The target was a Cupin 2 conserved barrel domain protein from the Terrabacteria group.

Target sequence: MQVIRKGSAPVERGTTFTGETTLERYLAGGAEGISLSVVHFKDGSRTHWHEHPGEQILFILEGRGRVGTEDEEIEVGPGDVIYTGPGERHWHGAAPGASMTHISITRGGPPVWGEPPE

Starting minibinder sequence: QSDAERLLELFEETARRKGKSKARQILAEEFDRRFSADGFQAAYDAVLKLAREKGREEVVDALNSWFV

Co-folded model of the target and the binder:
């Protein structure tokens, strides 16, 4: 059993995002592990398109977010849960002009990154 | 030579020979080969710390891109 305290993770600047985004990385896992981070999106910043080898769960903590696939874009807010399955290409981030913070839980190792969303 | 030093050298040699995209892939594969789920975090943190200490920004960027 591990207890990892709030604020104990270093704050990292994200590089696969359209704008200012920072991450607090609490758990780092590989193909057989789980990763957990808290991600802070500023001023409409969004991830690039990506997919994971395993599952991703997002839990929205604060602000206004948007999530997208090739077929739809959906606004999300505090308390909402987003699930993406293995290989499901998507993006997520803050709604235009907004900020958003979410927990990200992933399994199965690093994402495969694509282009910025439009 | 520590595991962290070996992994950092692996990334840089692979990037020189095969490009940065391949180096990122091989680094992730080598992490999974060397470390169980219980050891992965400690190894990740050690390589990140070493890369920062040595000013190896491409390795720092590679490791940070593992999370979203």
């Amino acid at each position: 059993m591990q207890v990892i305290r709030k604020g104990s993770a270093p704050v990292e600047r994200g590089t696969t995002f359209t704008g200012e985004t920072t991450l607090e990385r609490y758990l780092a896992g590989g193909a057989e592990g789980i990763s957990l981070s808290v991600v802070h999106f500023k001023d409409g910043s969004r991830t690039h398109w990506h997919e994971h080898p395993g599952e991703q769960i997002l839990f929205i903590l604060e602000g206004r977010g948007r999530v997208g696939t090739e077929d739809e874009e959906i606004e999300v807010g505090p308390g909402d849960v987003i699930y993406t399955g293995p290989g499901e290409r998507h993006w997520h981030g803050a709604a235009p002009g907004a900020s958003m913070t979410h927990i990200s839980i992933t399994r199965g190792g690093p994402p495969v990154w694509g282009e910025p969303p439009e | 030579q520590s595991d962290a030093e070996r992994l950092l050298e692996l990334f840089e040699e692979t990037a020189r020979r095969k490009g940065k995209s391949k180096a990122r892939q091989i680094l992730a594969e080598e992490f999974d080969r060397r470390f169980s789920a219980d050891g992965f975090q400690a190894a990740y943190d050690a390589v990140l710390k070493l890369a920062r200490e040595k000013g190896r920004e491409e390795v720092v960027d590679a490791l940070n891109s593992w999370f979203v």

All structures and effects on binding described here were computed with a model, and none was measured.

## Candidate 1: Y44K

With Y44K, in helix 3, the binder was predicted to bind far more weakly than the starting design, so the change was dropped. The tyrosine had rested against the target's R25 and A28, whereas the lysine variant could not be placed reliably. Trading a flat ring for a positive charge beside an arginine probably cost packing and added repulsion.

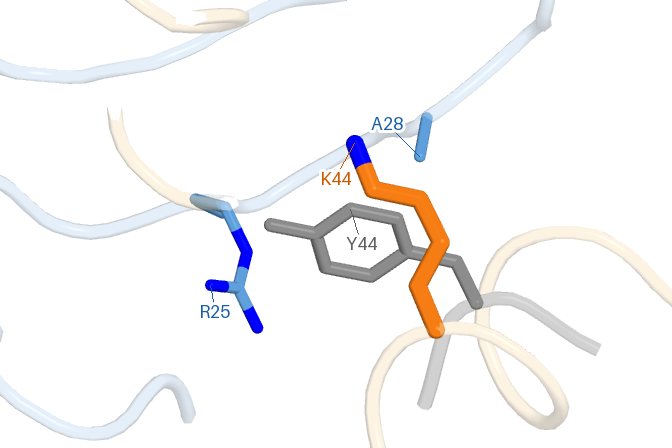
Y44K beside target R25 and A28, with the old side chain in gray, the new one in orange and target residues in blue. Here and below, any dashes link polar atoms that lie close in one sampled model; the discussion ignores those that don't recur across predictions.

## Candidate 2: D32K/V68H

D32K/V68H was predicted to be damaging and was discarded. In helix 2, D32 had touched target G30 and A31 and hydrogen-bonded to the A31 backbone. The C-terminal V68 had nestled among target F17, T47, H50 and W113, with a backbone hydrogen bond to S104. The variant's placement was too uncertain to show whether the charge reversal or the larger, polar histidine mattered more.

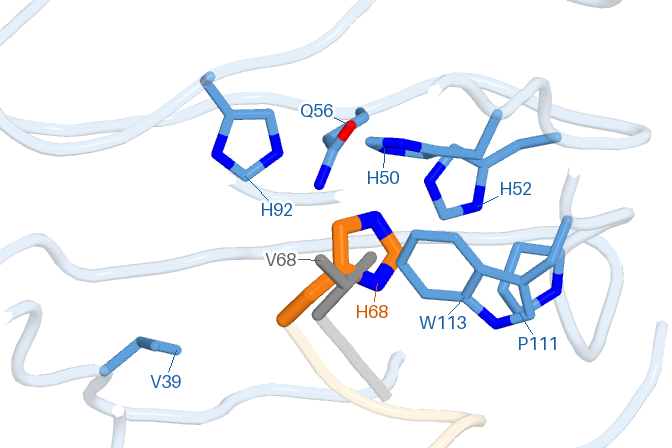
V68H among target residues including H50, H52, Q56 and W113.

## Candidate 3: S21N

S21N, in helix 2, was predicted to bind more tightly and became the best design so far. The serine had made no lasting contact, but asparagine reached target V112 and W113 and hydrogen-bonded to the W113 backbone. Its amide seemed to have the length and polarity to engage this strand. The binder's R24 also gained contact with target P110, and its S65 with W113.

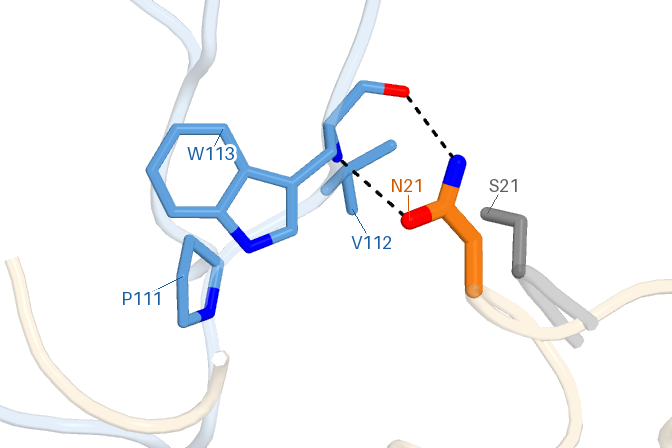
S21N near target P111, V112 and W113, with the old binder laid onto the new pose.

## Candidate 4: W66M

Predicted binding was essentially unchanged by W66M, in helix 4, and tryptophan stayed. Methionine preserved the contact with target P110 but not the hydrogen bond to the G29 backbone, and the binder's Y44 lost touch with target A28. Nonpolar cover for the proline may have been the main need here.

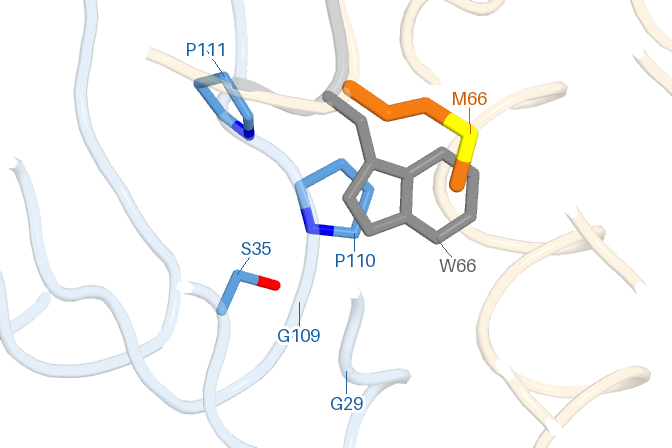
W66M near target G29, S35 and P110.

## Candidate 5: R17K

R17K, in helix 1, was predicted to be tolerated, with no gain, and was not kept. Neither side chain engaged the target consistently, and the swap conserved the positive charge.

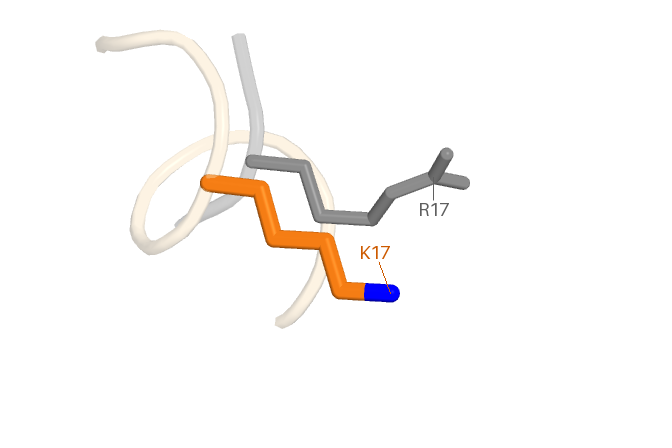
R17K, with no target residue close enough to be drawn.

## Candidate 6: R24V/D32K

The helix 2 pair R24V/D32K was predicted to bind much worse and was rejected. Valine still touched target P110, as arginine had. The binder's K32 formed a salt bridge with the target's E32, but gave up the aspartate's contacts with G30 and A31 and its hydrogen bonds to the A31 and E32 backbone. Binder Y44 also lost target A28. The new charge pair apparently could not make up for the combined losses.

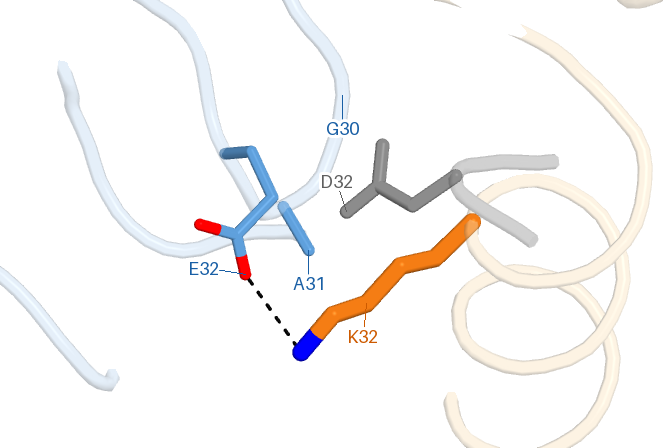
Binder D32K beside target G30, A31 and E32.

## Candidate 7: N21L/R24M

N21L/R24M was predicted to be severely damaging and went no further. Leucine's side chain could not make N21's hydrogen bond to the target W113 backbone, and it lost V112. Methionine lost R24's contact with target P110, and both new residues merely grazed W113. Binder Y44 again left target A28. Losing the hydrogen bond plausibly contributed, but the two changes could not be separated.

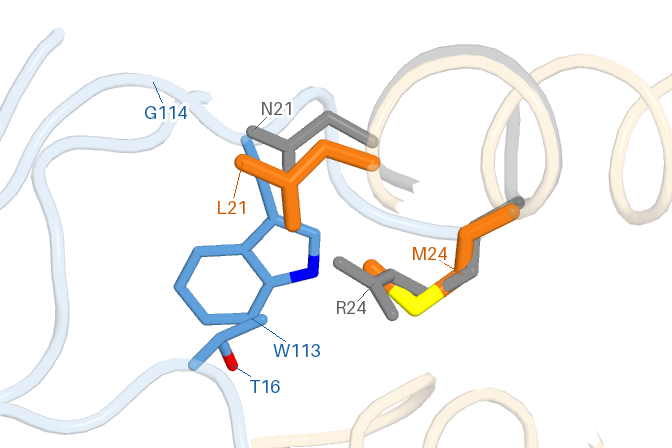
N21L/R24M near target T16, W113 and G114, with the old binder laid onto the new pose.

## Candidate 8: V68T

V68T was predicted to weaken binding, so valine remained. Threonine kept target H50 and W113, added H52 and hydrogen-bonded to Q56 and S104, but no longer met F17 or T47. The binder's N21 lost its packing against W113, while Q41 gained target L27. A buried hydroxyl must shed water, and its new bonds may not have repaid that cost and the lost nonpolar contact with F17.

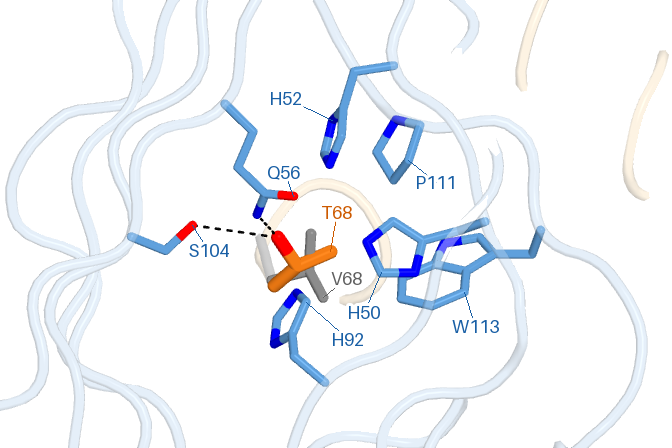
V68T among target residues including H50, H52, Q56, S104 and W113.

## Candidate 9: Y44F

Y44F was predicted to be advantageous and joined S21N in the best design so far. Phenylalanine stayed against target A28 but lacked the tyrosine's contact with R25, so the contacts did not explain the gain. Given the result with lysine, this spot perhaps suited an uncharged ring and had no use for the hydroxyl.

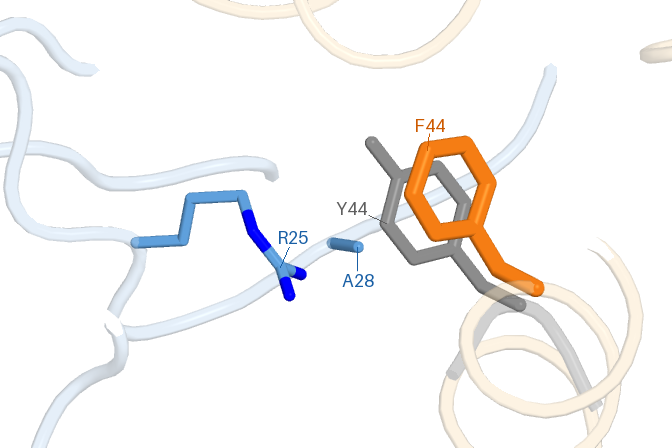
Y44F beside target R25 and A28.

## Candidate 10: Q25E/Q41D

The binder carrying Q25E/Q41D was predicted to bind about as well as the best design so far, and neither change was kept. Its position 25, in helix 2, only skimmed the target near P110 with either residue. In helix 3, D41 retained the glutamine's contact and hydrogen bond with target A28 and added L27, leaving the interface much as it was.

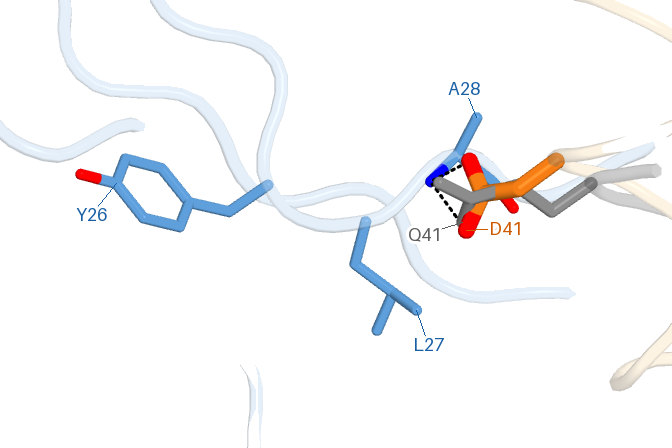
Q41D beside target Y26, L27 and A28.

## Candidate 11: N21E

A weaker predicted interaction followed N21E, and asparagine was retained. Glutamate only brushed target V112 and W113 and lost the hydrogen bond to the W113 backbone, while binder R24 slipped off target P110. A carboxylate is charged and cannot donate a hydrogen bond as an amide can, which may explain its poor fit.

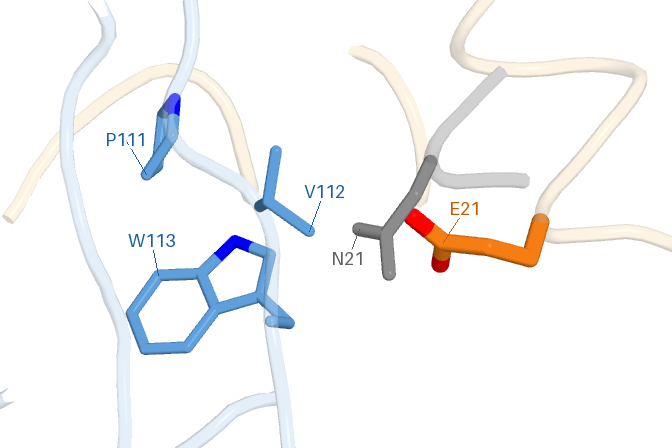
N21E near target P111, V112 and W113.

## Candidate 12: R24V

On its own, R24V was predicted to bind worse and was set aside. Valine still met target P110, but contacts shifted in the binder's tail: W66 lost its hydrogen bond to target G29 and V68 lost T47 and H50, while S65 gained T16 and F67 a backbone hydrogen bond to S37. The long arginine may have helped seat that tail. The larger drop with R24V/D32K suggested that D32K did harm of its own, although that comparison predated Y44F.

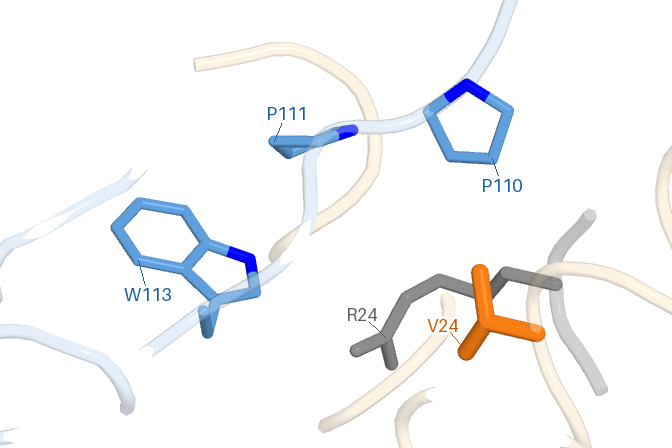
R24V near target P110, P111 and W113.

## Candidate 13: Q41E/S65M

Q41E/S65M was predicted to bind better, and both changes entered the best design so far. E41 stayed against target A28 and exchanged the glutamine's hydrogen bond there for a salt bridge with R25, which the shorter D41 had not formed. In helix 4, M65 kept the serine's packing and backbone hydrogen bond with target W113 and also reached T16, although binder V68 lost target T47. Charge pairing, added nonpolar surface or both could have produced the gain.

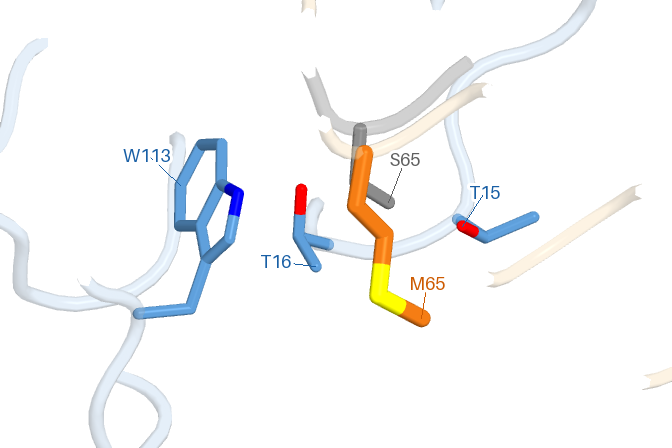
S65M near target T15, T16 and W113.

## Candidate 14: N21E/F40Y

For N21E/F40Y, predicted binding was far weaker, and the pair was dropped. E21 again lost the hydrogen bond to target W113. In helix 3, Y40 covered target A28, G29 and G30 just as phenylalanine had. Elsewhere, binder R24 left target P110 and E41 left A28, while F44 gained R25. The loss exceeded that from N21E alone in an earlier background, hinting that the extra hydroxyl was unwelcome.

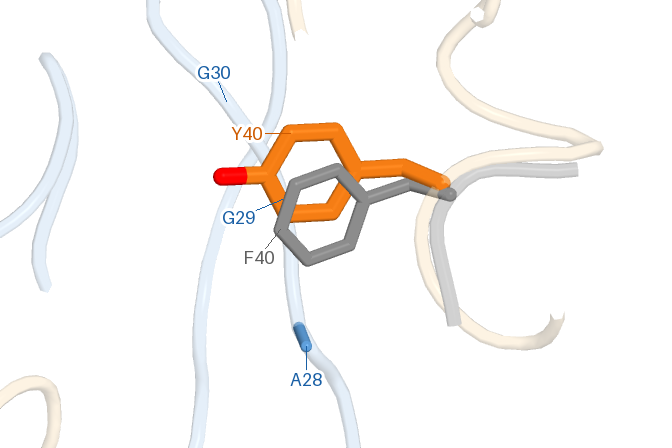
F40Y beside target A28, G29 and G30.

## Candidate 15: F40Y/R52T

F40Y/R52T was predicted to be highly damaging and was not carried forward. Y40 again kept the same target neighbours, but the short, neutral threonine in helix 3 abolished R52's salt bridge with target E12. That was the clearest structural loss, though the tyrosine could also have contributed.

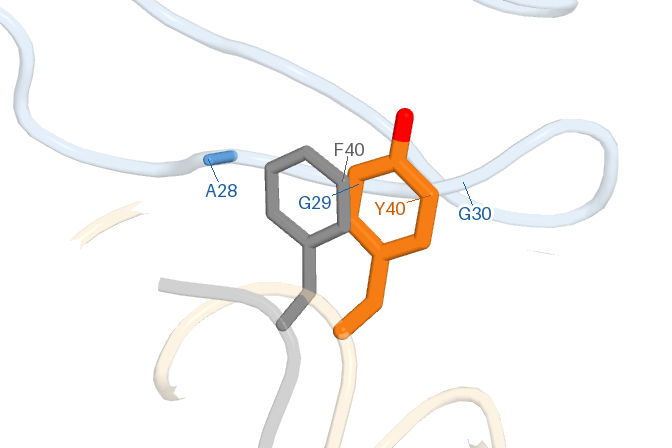
F40Y next to target A28, G29 and G30.

## Candidate 16: L48M/V68T

L48M/V68T was predicted to bind more weakly and was discarded. Position 48, in helix 3, stayed clear of the target with either residue. T68 again traded target F17 for hydrogen bonds to Q56 and S104, and it touched H50, H52, P111 and W113. Binder F44 gained target R25 and A28, while E41 lost its packing against A28. The resemblance to V68T alone made threonine the likelier cause.

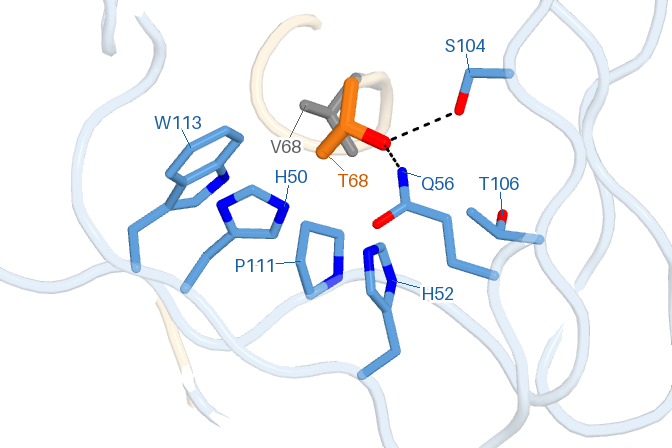
V68T among target residues including H50, H52, Q56, S104, P111 and W113.

## Candidate 17: R52K/D61F

With R52K/D61F the binder was predicted to bind more tightly, making this the best design so far. Lysine preserved the salt bridge with target E12. In helix 4, D61 had touched only target T15, whereas phenylalanine spread across R13, G14 and T15. Binder N64 gained a hydrogen bond to the target R13 backbone, and D32 lost its bond to target A31. A ring lying over the exposed backbone of a glycine-containing loop was a plausible source of the gain, but neither change was tried alone.

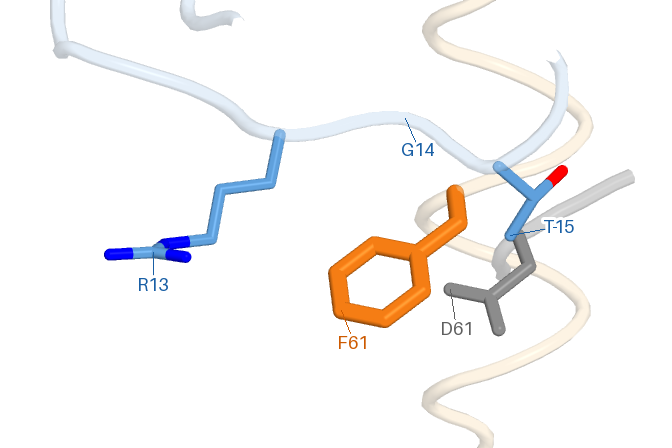
D61F beside target R13, G14 and T15.

## Candidate 18: F44R

F44R was predicted to bind far worse, so phenylalanine stayed. The ring had only lightly contacted target R25 in this design, yet the arginine variant had no dependable bound arrangement. As with lysine, a positive charge near R25 was the likely problem, and it may also have competed with R25 for the binder's E41.

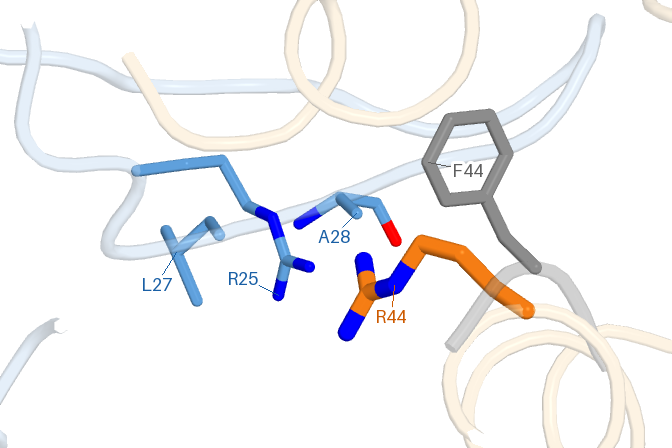
F44R near target R25, L27 and A28, with the variant laid onto the earlier design's pose.

## What the predictions favored

The best design overall was candidate 17, carrying S21N/Q41E/Y44F/R52K/D61F/S65M. It was predicted to bind far more tightly than the starting design, with a confidently modelled interface.

Final sequence: QSDAERLLELFEETARRKGKNKARQILAEEFDRRFSADGFEAAFDAVLKLAKEKGREEVVFALNMWFV

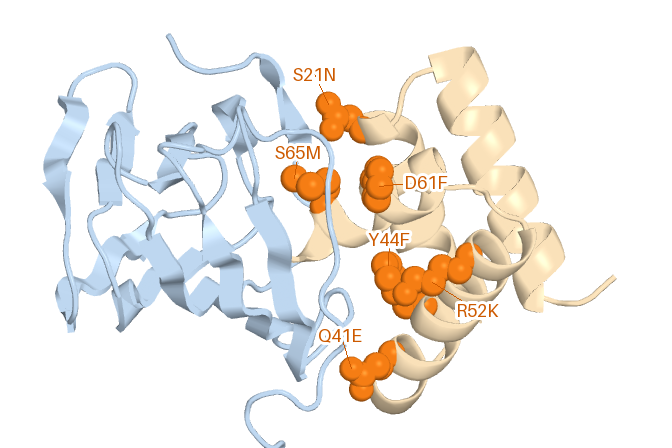
The whole final complex, with the target in pale blue, the binder in pale orange and the side chains that differ from the start as orange spheres.

On helix 2, the predictions favored an amide at binder position 21 to hydrogen-bond to the target W113 backbone, and arginine at 24 against target P110. On helix 3, they favored phenylalanine at 44 and, less certainly, at 40 over target A28 to G30. The best design also matched the target's charges, with E41 and D45 paired to target R25 and a long basic residue at 52 paired to target E12.

Helix 4 and the tail supplied much of the nonpolar contact. F61 covered target R13 to T15, and M65 lay among G14, T16, F17 and W113, though each was introduced alongside another change. N64 hydrogen-bonded to target E12 and R13, and F67 met R25, A28 and S35. Tryptophan or methionine served at 66 against target P110, while valine was preferred at 68 against F17 and W113.

The predictions argued most clearly against a positive charge at binder position 44, and also against glutamate at 21, valine at 24 and threonine at 68. L21, M24, K32, Y40, T52 and H68 appeared only in pairs predicted to be damaging, so they warranted caution without individual blame. An added hydrogen bond or salt bridge was no assurance of better predicted binding when it displaced existing contacts.